Designing a nanobody against holo-[acyl-carrier-protein] synthase

The nanobody covers a largely helical surface of holo-[acyl-carrier-protein] synthase, where exposed hydrophobic side chains lie among charged ones.

Target sequence: MTDRTRTVTCGTDLVAVDRVGDLVERFGDSFLERTYTEREVAYCRSRAVPAQHLAARWAAKEAAAKALPGENLVHGDVEVTRDGGRPRLVLHGRAAAAAGDAETAVSLSHDATLGLATAQVVVHGPRREGDG

Starting nanobody: QVQLVESGGGLVQSGDSLRLSCTASGRTSDILITGWYRQAPGKRRELVADINSYGSTNYADSVKGRFTISRDNTKDTVYLQMNSLKPEDTAVYYCNALVTTGLADYWGKGTQVTVSS

This is the structural model for those sequences.
């Protein structure tokens, strides 16, 4: 490994909370099991407004796909967990391979008045194929 | 982008069976759920059945026990087997796919099913 060249890439995404809520209402577990990890679903369902937390995590998965090299990342391979009250990304499968030794950070937010959830993902580490 | 092509519609008599096919092309690995909806004249589009890539299914109460949705993963095709058809099953049947990118819906153009008494 060489650390002579290090890059920072980032991605961001916005998603309508009501869109995610409508999909959960329409499809239920069929949608959730294909998109989120069991741990993510359990956390989000424990919250007063599950749809906003699910939407934020969807935005995080999309933001990660934009920040990582490669194509066709599986959304379940980008998991949002919590560490000391802060959100963290845990990458699996192809997302983990795409990140390599890079560090990741994630920030989540939502606005109830606008009905939006957003996330930003930052990837920092050795240059990878596909990095800008 | 996903494109959906329905086939198998037609005119049949009450009590007959018919099988609809929905073949997907394009970025089919993005598909989370494929389903069949129908719309009769003057009525709202309603769910008939859907299936996800794990094989989990849902059915409208009006078709349970008569219709079966299934998936052939090797052909990117979802089937709707419709048995014991009734005149009230007459409608345009639409294929729908929910995909991961943008959480978008894609719709086929529909295929007419007409059940005569």
């Amino acid at each position: 490994m060489t650390d002579r060249t290090r890059t920072v890439t980032c991605g961001t995404d916005l998603v309508a909370v009501d869109r995610v809520g409508d999909l959960v209402e329409r499809f239920g577990d069929s949608f959730l099991e294909r998109t989120y990890t069991e741990r993510e679903v359990a956390y989000c369902r424990s919250r007063a407004v599950p749809a906003q937390h699910l939407a934020a995590r969807w935005a995080a998965k999309e933001a990660a796909a934009k920040a990582l090299p490669g194509e066709n990342l599986v959304h379940g391979d980008v998991e949002v967990t919590r560490d000391g009250g802060r959100p963290r990304l845990v990458l699996h499968g192809r997302a983990a391979a795409a990140a390599g030794d890079a560090e990741t950070a994630v920030s989540l937010s939502h606005d109830a008045t606008l009905g939006l959830a957003t996330a930003q993902v930052v990837v920092h580490g050795p240059r990878r194929e596909g990095d800008g | 982008q996903v494109q959906l092509v329905e086939s198998g519609g037609g005119l049949v008599q009450s009590g007959d069976s018919l099988r609809l096919s929905c073949t997907a092309s394009g970025r089919t690995s993005d598909i989370l759920i494929t389903g069949w909806y129908r719309q009769a004249p003057g009525k709202r589009r309603e769910l008939v059945a859907d299936i996800n890539s794990y094989g989990s299914t849902n059915y409208a109460d009006s078709v349970k026990g008569r219709f079966t949705i299934s998936r052939d993963n090797t052909k990117d095709t979802v089937y709707l087997q419709m048995n014991s058809l009734k005149p009230e099953d007459t409608a345009v049947y639409y294929c729908n796919a929910l995909v991961t990118t943008g959480l978008a819906d894609y719709w086929g153009k529909g295929t007419q099913v007409t059940v005569s008494s």

On the target, Leu23, Phe27, Phe31 and Trp58 form the hydrophobic patch, bordered by Arg19 and Arg26 and by a polar stretch from Asp29 to Arg34. Numbering is sequential along each chain and follows no antibody scheme. All structures and binding effects here are computed, and only experiments could confirm them. Each variant changes the nanobody and is compared with the incumbent, the best design so far.

1. What happens with I33Y+T100F, which puts aromatic rings in CDR1 and CDR3? The variant is predicted to bind far more weakly. The binder's Ile33 originally rests against target Phe27, Ser30 and Phe31, and its Thr100 against target His75. The variant cannot be placed reliably, so its contacts are unknown. Crowding is plausible, but neither ring can be singled out.

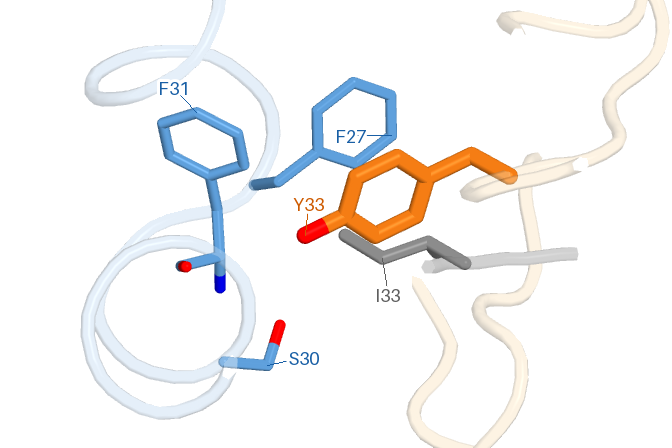
I33Y beside target Phe27, Ser30 and Phe31, with the old side chain gray, the new one orange and target residues blue. Each close-up shows one of several predicted models, with close polar atoms joined by dashes; the description keeps to bonds found in a majority of the models.

2. How does CDR3 respond to L98K+A104P? The calculation strongly disfavors the pair and finds no dependable binding position. The incumbent's Leu98 nestles among target Leu23, Phe27 and Phe31, while its Ala104 only grazes target Arg19. Lysine could bury a charge in a greasy site, and proline could distort the loop; either might be responsible.

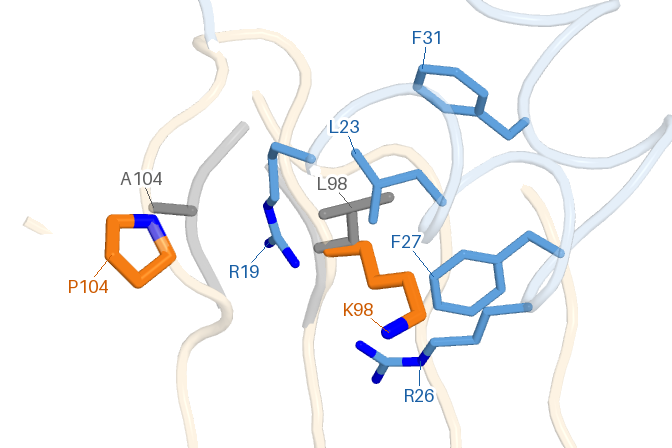
L98K+A104P laid onto the earlier design's pose, near target Arg19, Leu23, Phe27 and Phe31.

3. What does S56R do in CDR2? This variant is predicted to bind more tightly and becomes the incumbent. Serine hydrogen-bonds to target Glu33, whereas arginine forms a salt bridge with it and lies along target Asp29, Ser30 and Glu33. The binder's Asn58 also gains a hydrogen bond to target Ser30. The longer side chain probably helps by covering more of this helix.

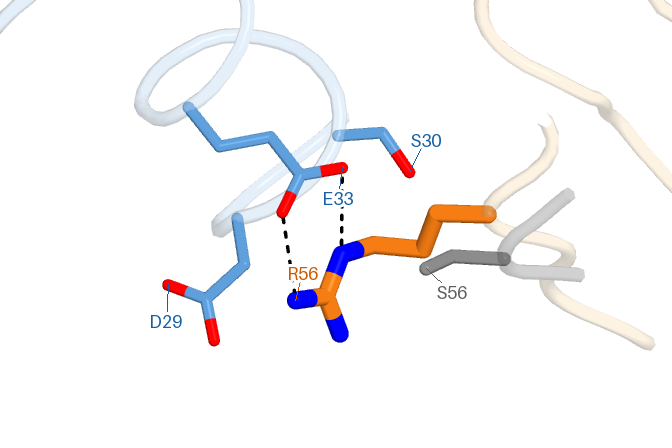
S56R beside target Asp29, Ser30 and Glu33.

4. How does I33M+N96Y compare? It is a poorer predicted binder. Methionine keeps isoleucine's contacts with target Phe27 and Ser30 but loses Phe31. Tyrosine preserves asparagine's hydrogen bond to target Arg26 and adds packing on Phe27. Elsewhere, the binder's Ser29 gains a hydrogen bond to target Asn72, but its Arg56 stops packing on target Asp29 and Glu33, and its Asn58 releases target Ser30. Those CDR2 losses may outweigh the gains.

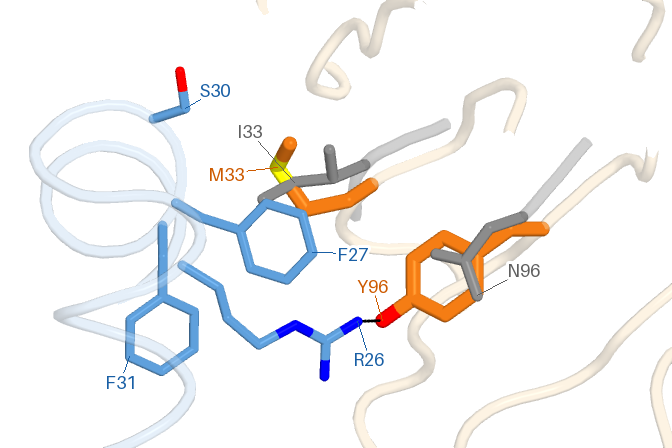
I33M+N96Y among target Arg26, Phe27, Ser30 and Phe31.

5. Does removing a methyl group with T100S matter? The substitution is computed to be favorable and is carried forward. In the incumbent, this CDR3 threonine lies against target Trp58, and serine does the same. The binder's Arg56 gains a salt bridge to target Asp29, while CDR2 gives up some contacts with target Ser30 and Glu33. The local contacts do not explain the gain, though an unbranched residue may let the loop settle more easily.

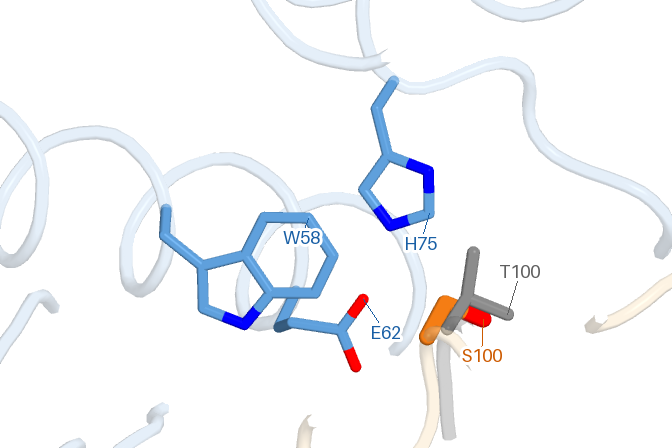
T100S near target Trp58, Glu62 and His75.

6. What follows from N52Y+R56N in CDR2? The pair is predicted to destabilize the complex greatly. The binder's Asn52 hydrogen-bonds to target Glu33 and the backbone of Ser30, but tyrosine only leans on target Arg34. Asparagine at position 56 gives up the salt bridges to target Asp29 and Glu33 and merely brushes Arg34 and Val74. The nanobody shifts and CDR1 loses contacts too, suggesting that these polar links together hold it in place.

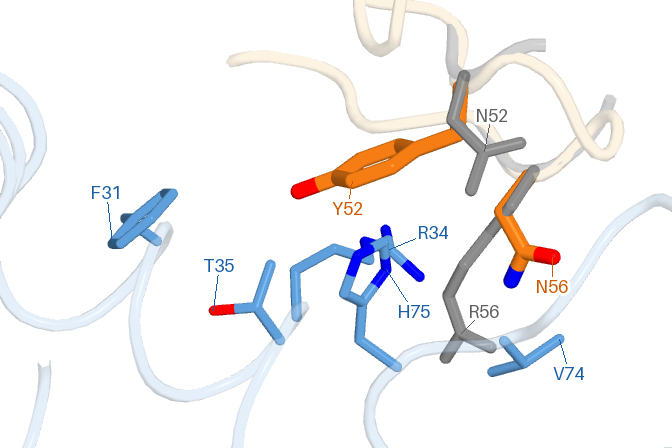
N52Y+R56N with the old binder laid onto the new pose, near target Phe31, Arg34, Thr35 and Val74.

7. What about two smaller side chains, I33V+Y54N? This is a better predicted binder and the new incumbent. Valine retains target Phe27 and Ser30 but leaves Phe31, which the binder's Leu32 now touches. At position 54, tyrosine's packing on target Arg34 gives way to asparagine's hydrogen bond and packing with Glu33. The binder's Asp50 loses contact with target Phe27. The new hydrogen bond may help, but the credit belongs to the pair.

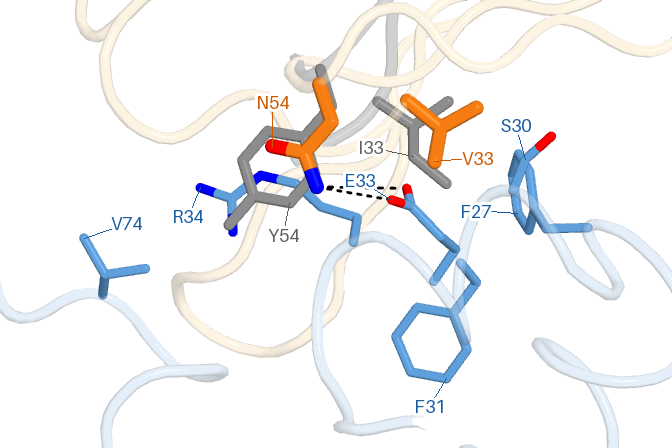
I33V+Y54N near target Phe27, Ser30, Phe31, Glu33 and Arg34.

8. How does R56Y fare? Predicted binding is about the same, so arginine stays. Tyrosine loses the salt bridge to target Asp29 but spreads over Asp29, Ser30 and Glu33, while the binder's Asn52 stops packing on target Ser30. Reach and surface coverage apparently serve here even without a positive charge.

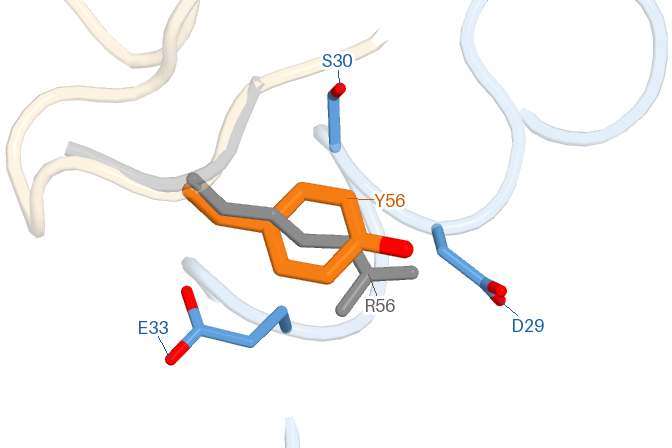
R56Y beside target Asp29, Ser30 and Glu33.

9. What does an added methyl group do in S53T? The calculation finds little difference, and the incumbent stands. Both side chains offer a hydroxyl that hydrogen-bonds to target Arg34, which probably accounts for the tie. A new contact between binder Leu103 and target Phe31 brings no clear benefit.

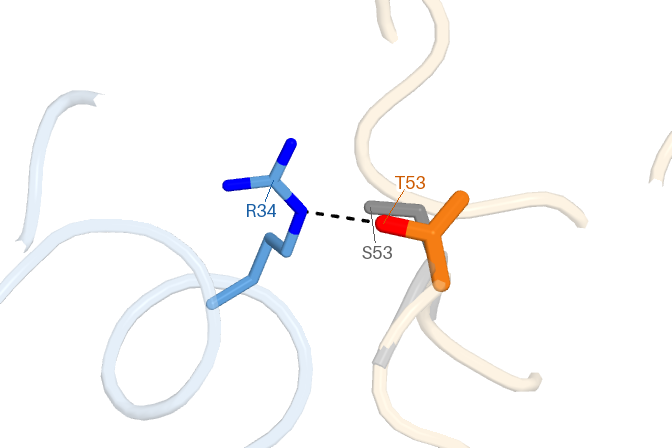
S53T beside target Arg34.

10. What is the effect of reversing a CDR3 charge with D105R? It is computed to be highly unfavorable. Aspartate forms salt bridges with target Arg19 and Arg26, and with arginine in its place no reliable complex emerges. The likely cause is that attraction turns into repulsion between like charges.

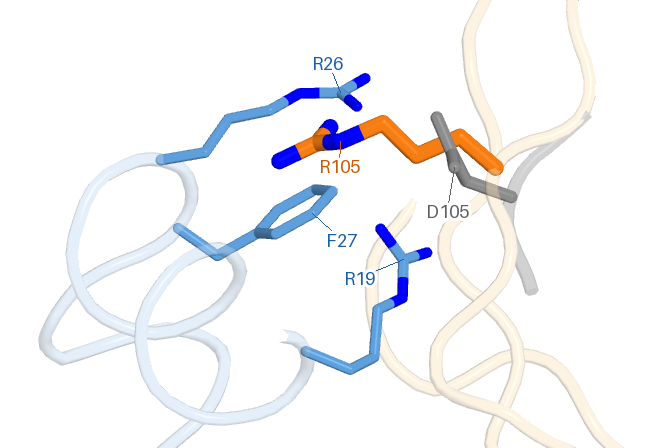
D105R laid onto the earlier design's pose, near target Arg19, Arg26 and Phe27.

11. And L103S, in the same loop? The variant is a much poorer predicted binder, with an uncertain placement. The incumbent's Leu103 sits against target Leu23 and Trp58, and its backbone hydrogen-bonds to target Arg19. Serine could in principle make that backbone bond, so the lost hydrophobic bulk is the likelier explanation.

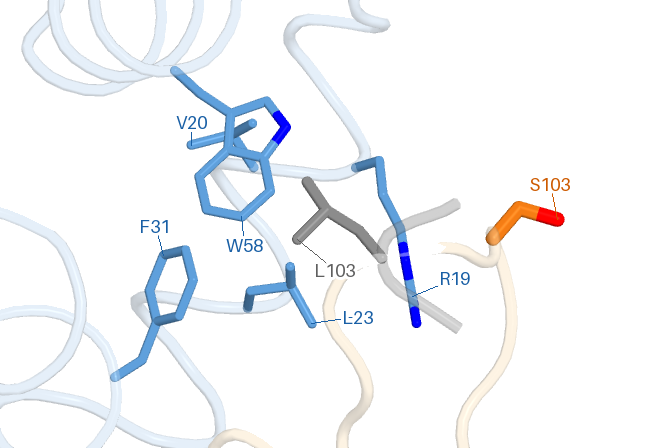
L103S laid onto the earlier design's pose, near target Arg19, Leu23, Phe31 and Trp58.

12. How does D50T play out in CDR2? It is predicted to bind much more weakly. Threonine keeps aspartate's hydrogen bond to target Ser30 and adds packing on Phe27. The binder's Val33 and Tyr37 gain contacts too, but its Leu32, Arg56 and Ser100 lose their packing on target Phe31, Asp29 and Trp58, respectively. This exchange does not readily explain so large a drop.

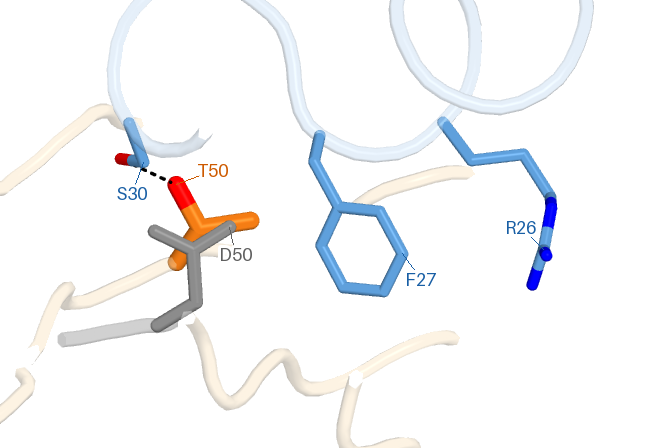
D50T near target Arg26, Phe27 and Ser30.

13. What if two leucines become their isomer, in L98I+L103I? The pair is heavily disfavored by the calculation, which yields no trustworthy arrangement. Between them, the leucines cover target Leu23, Phe27, Phe31 and Trp58. Isoleucine is similarly hydrophobic but branches closer to the backbone, so shape probably matters at one or both positions.

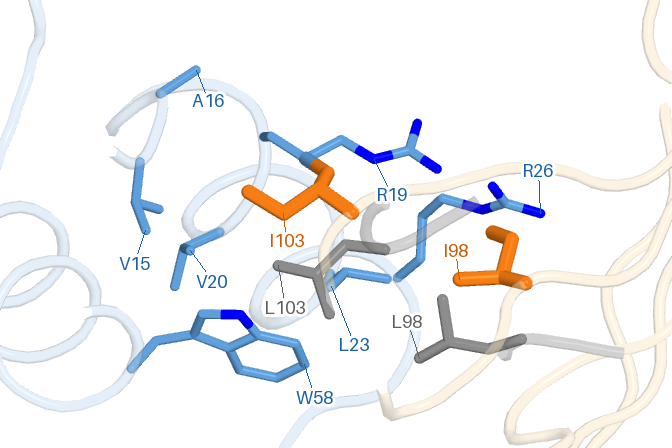
L98I+L103I near target Arg19, Leu23, Arg26 and Trp58.

14. What does restoring threonine with S100T do in the present incumbent? It is predicted to destabilize the complex substantially. Both residues touch target Trp58, so the contacts offer no explanation. The direction agrees with the earlier comparison at this position, again suggesting that the extra methyl group suits the loop poorly.

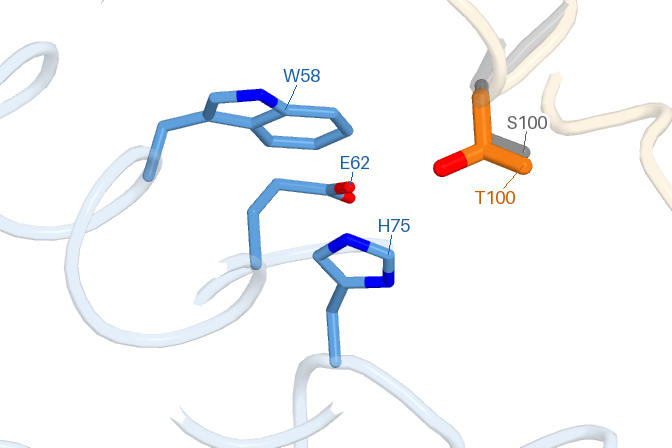
S100T near target Trp58, Glu62 and His75.

15. Where does S53N+N54G lead? It is computed to be unfavorable. Asparagine at position 53 keeps the hydrogen bond to target Arg34 and adds packing, but glycine at 54 abandons target Glu33 and scarcely reaches Arg34. The binder's Arg56, Asn58 and Leu103 gain contacts, while its Leu32 and Ser100 lose target Arg34 and Trp58, respectively. Losing the Asn54 side chain may contribute, although the substitutions cannot be separated.

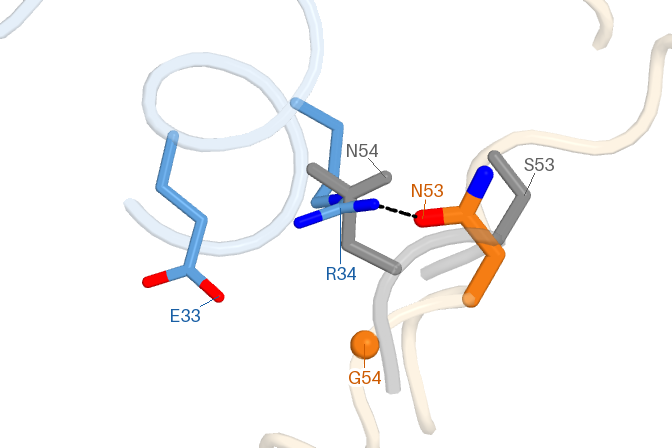
S53N+N54G beside target Glu33 and Arg34.

The best design overall comes from variant 7 and carries I33V+Y54N+S56R+T100S. It is predicted to bind far more tightly than the starting nanobody, with a confidently modelled interface.

Final nanobody: QVQLVESGGGLVQSGDSLRLSCTASGRTSDILVTGWYRQAPGKRRELVADINSNGRTNYADSVKGRFTISRDNTKDTVYLQMNSLKPEDTAVYYCNALVSTGLADYWGKGTQVTVSS

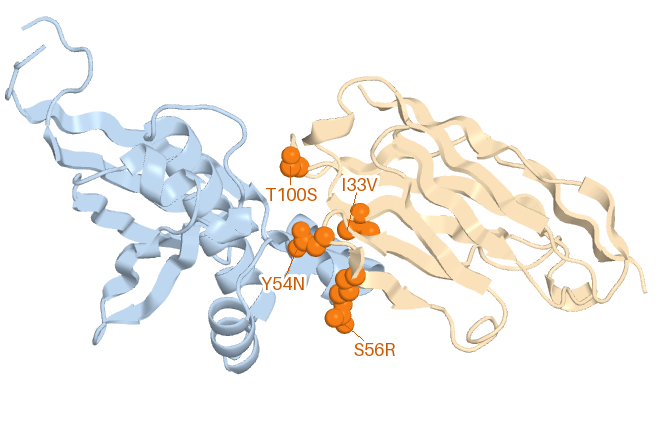
The whole final complex, with the target pale blue, the binder pale orange and side chains that differ from the start as orange spheres.

The predictions favor a binder whose CDR3 covers the target's hydrophobic patch with Leu98 and Leu103, with a small serine at 100 against target Trp58. They also favor an acidic Asp105 facing target Arg19 and Arg26, the latter also held by binder Tyr37 and Asn96. In CDR1, Leu32 and a compact Val33 complete the hydrophobic cover.

Along the target's polar stretch, the preferred CDR2 keeps Asp50, hydrogen-bonding asparagines at 52 and 54, serine or threonine at 53, and a long or broad residue such as arginine or tyrosine at 56.

The calculations argue against arginine at binder position 105, serine at 103 and threonine at 50 or 100. Evidence from paired substitutions also cautions, less specifically, against reshaping the CDR3 leucines, placing a charge at 98, or putting bulky rings at 33, 52, 96 or 100.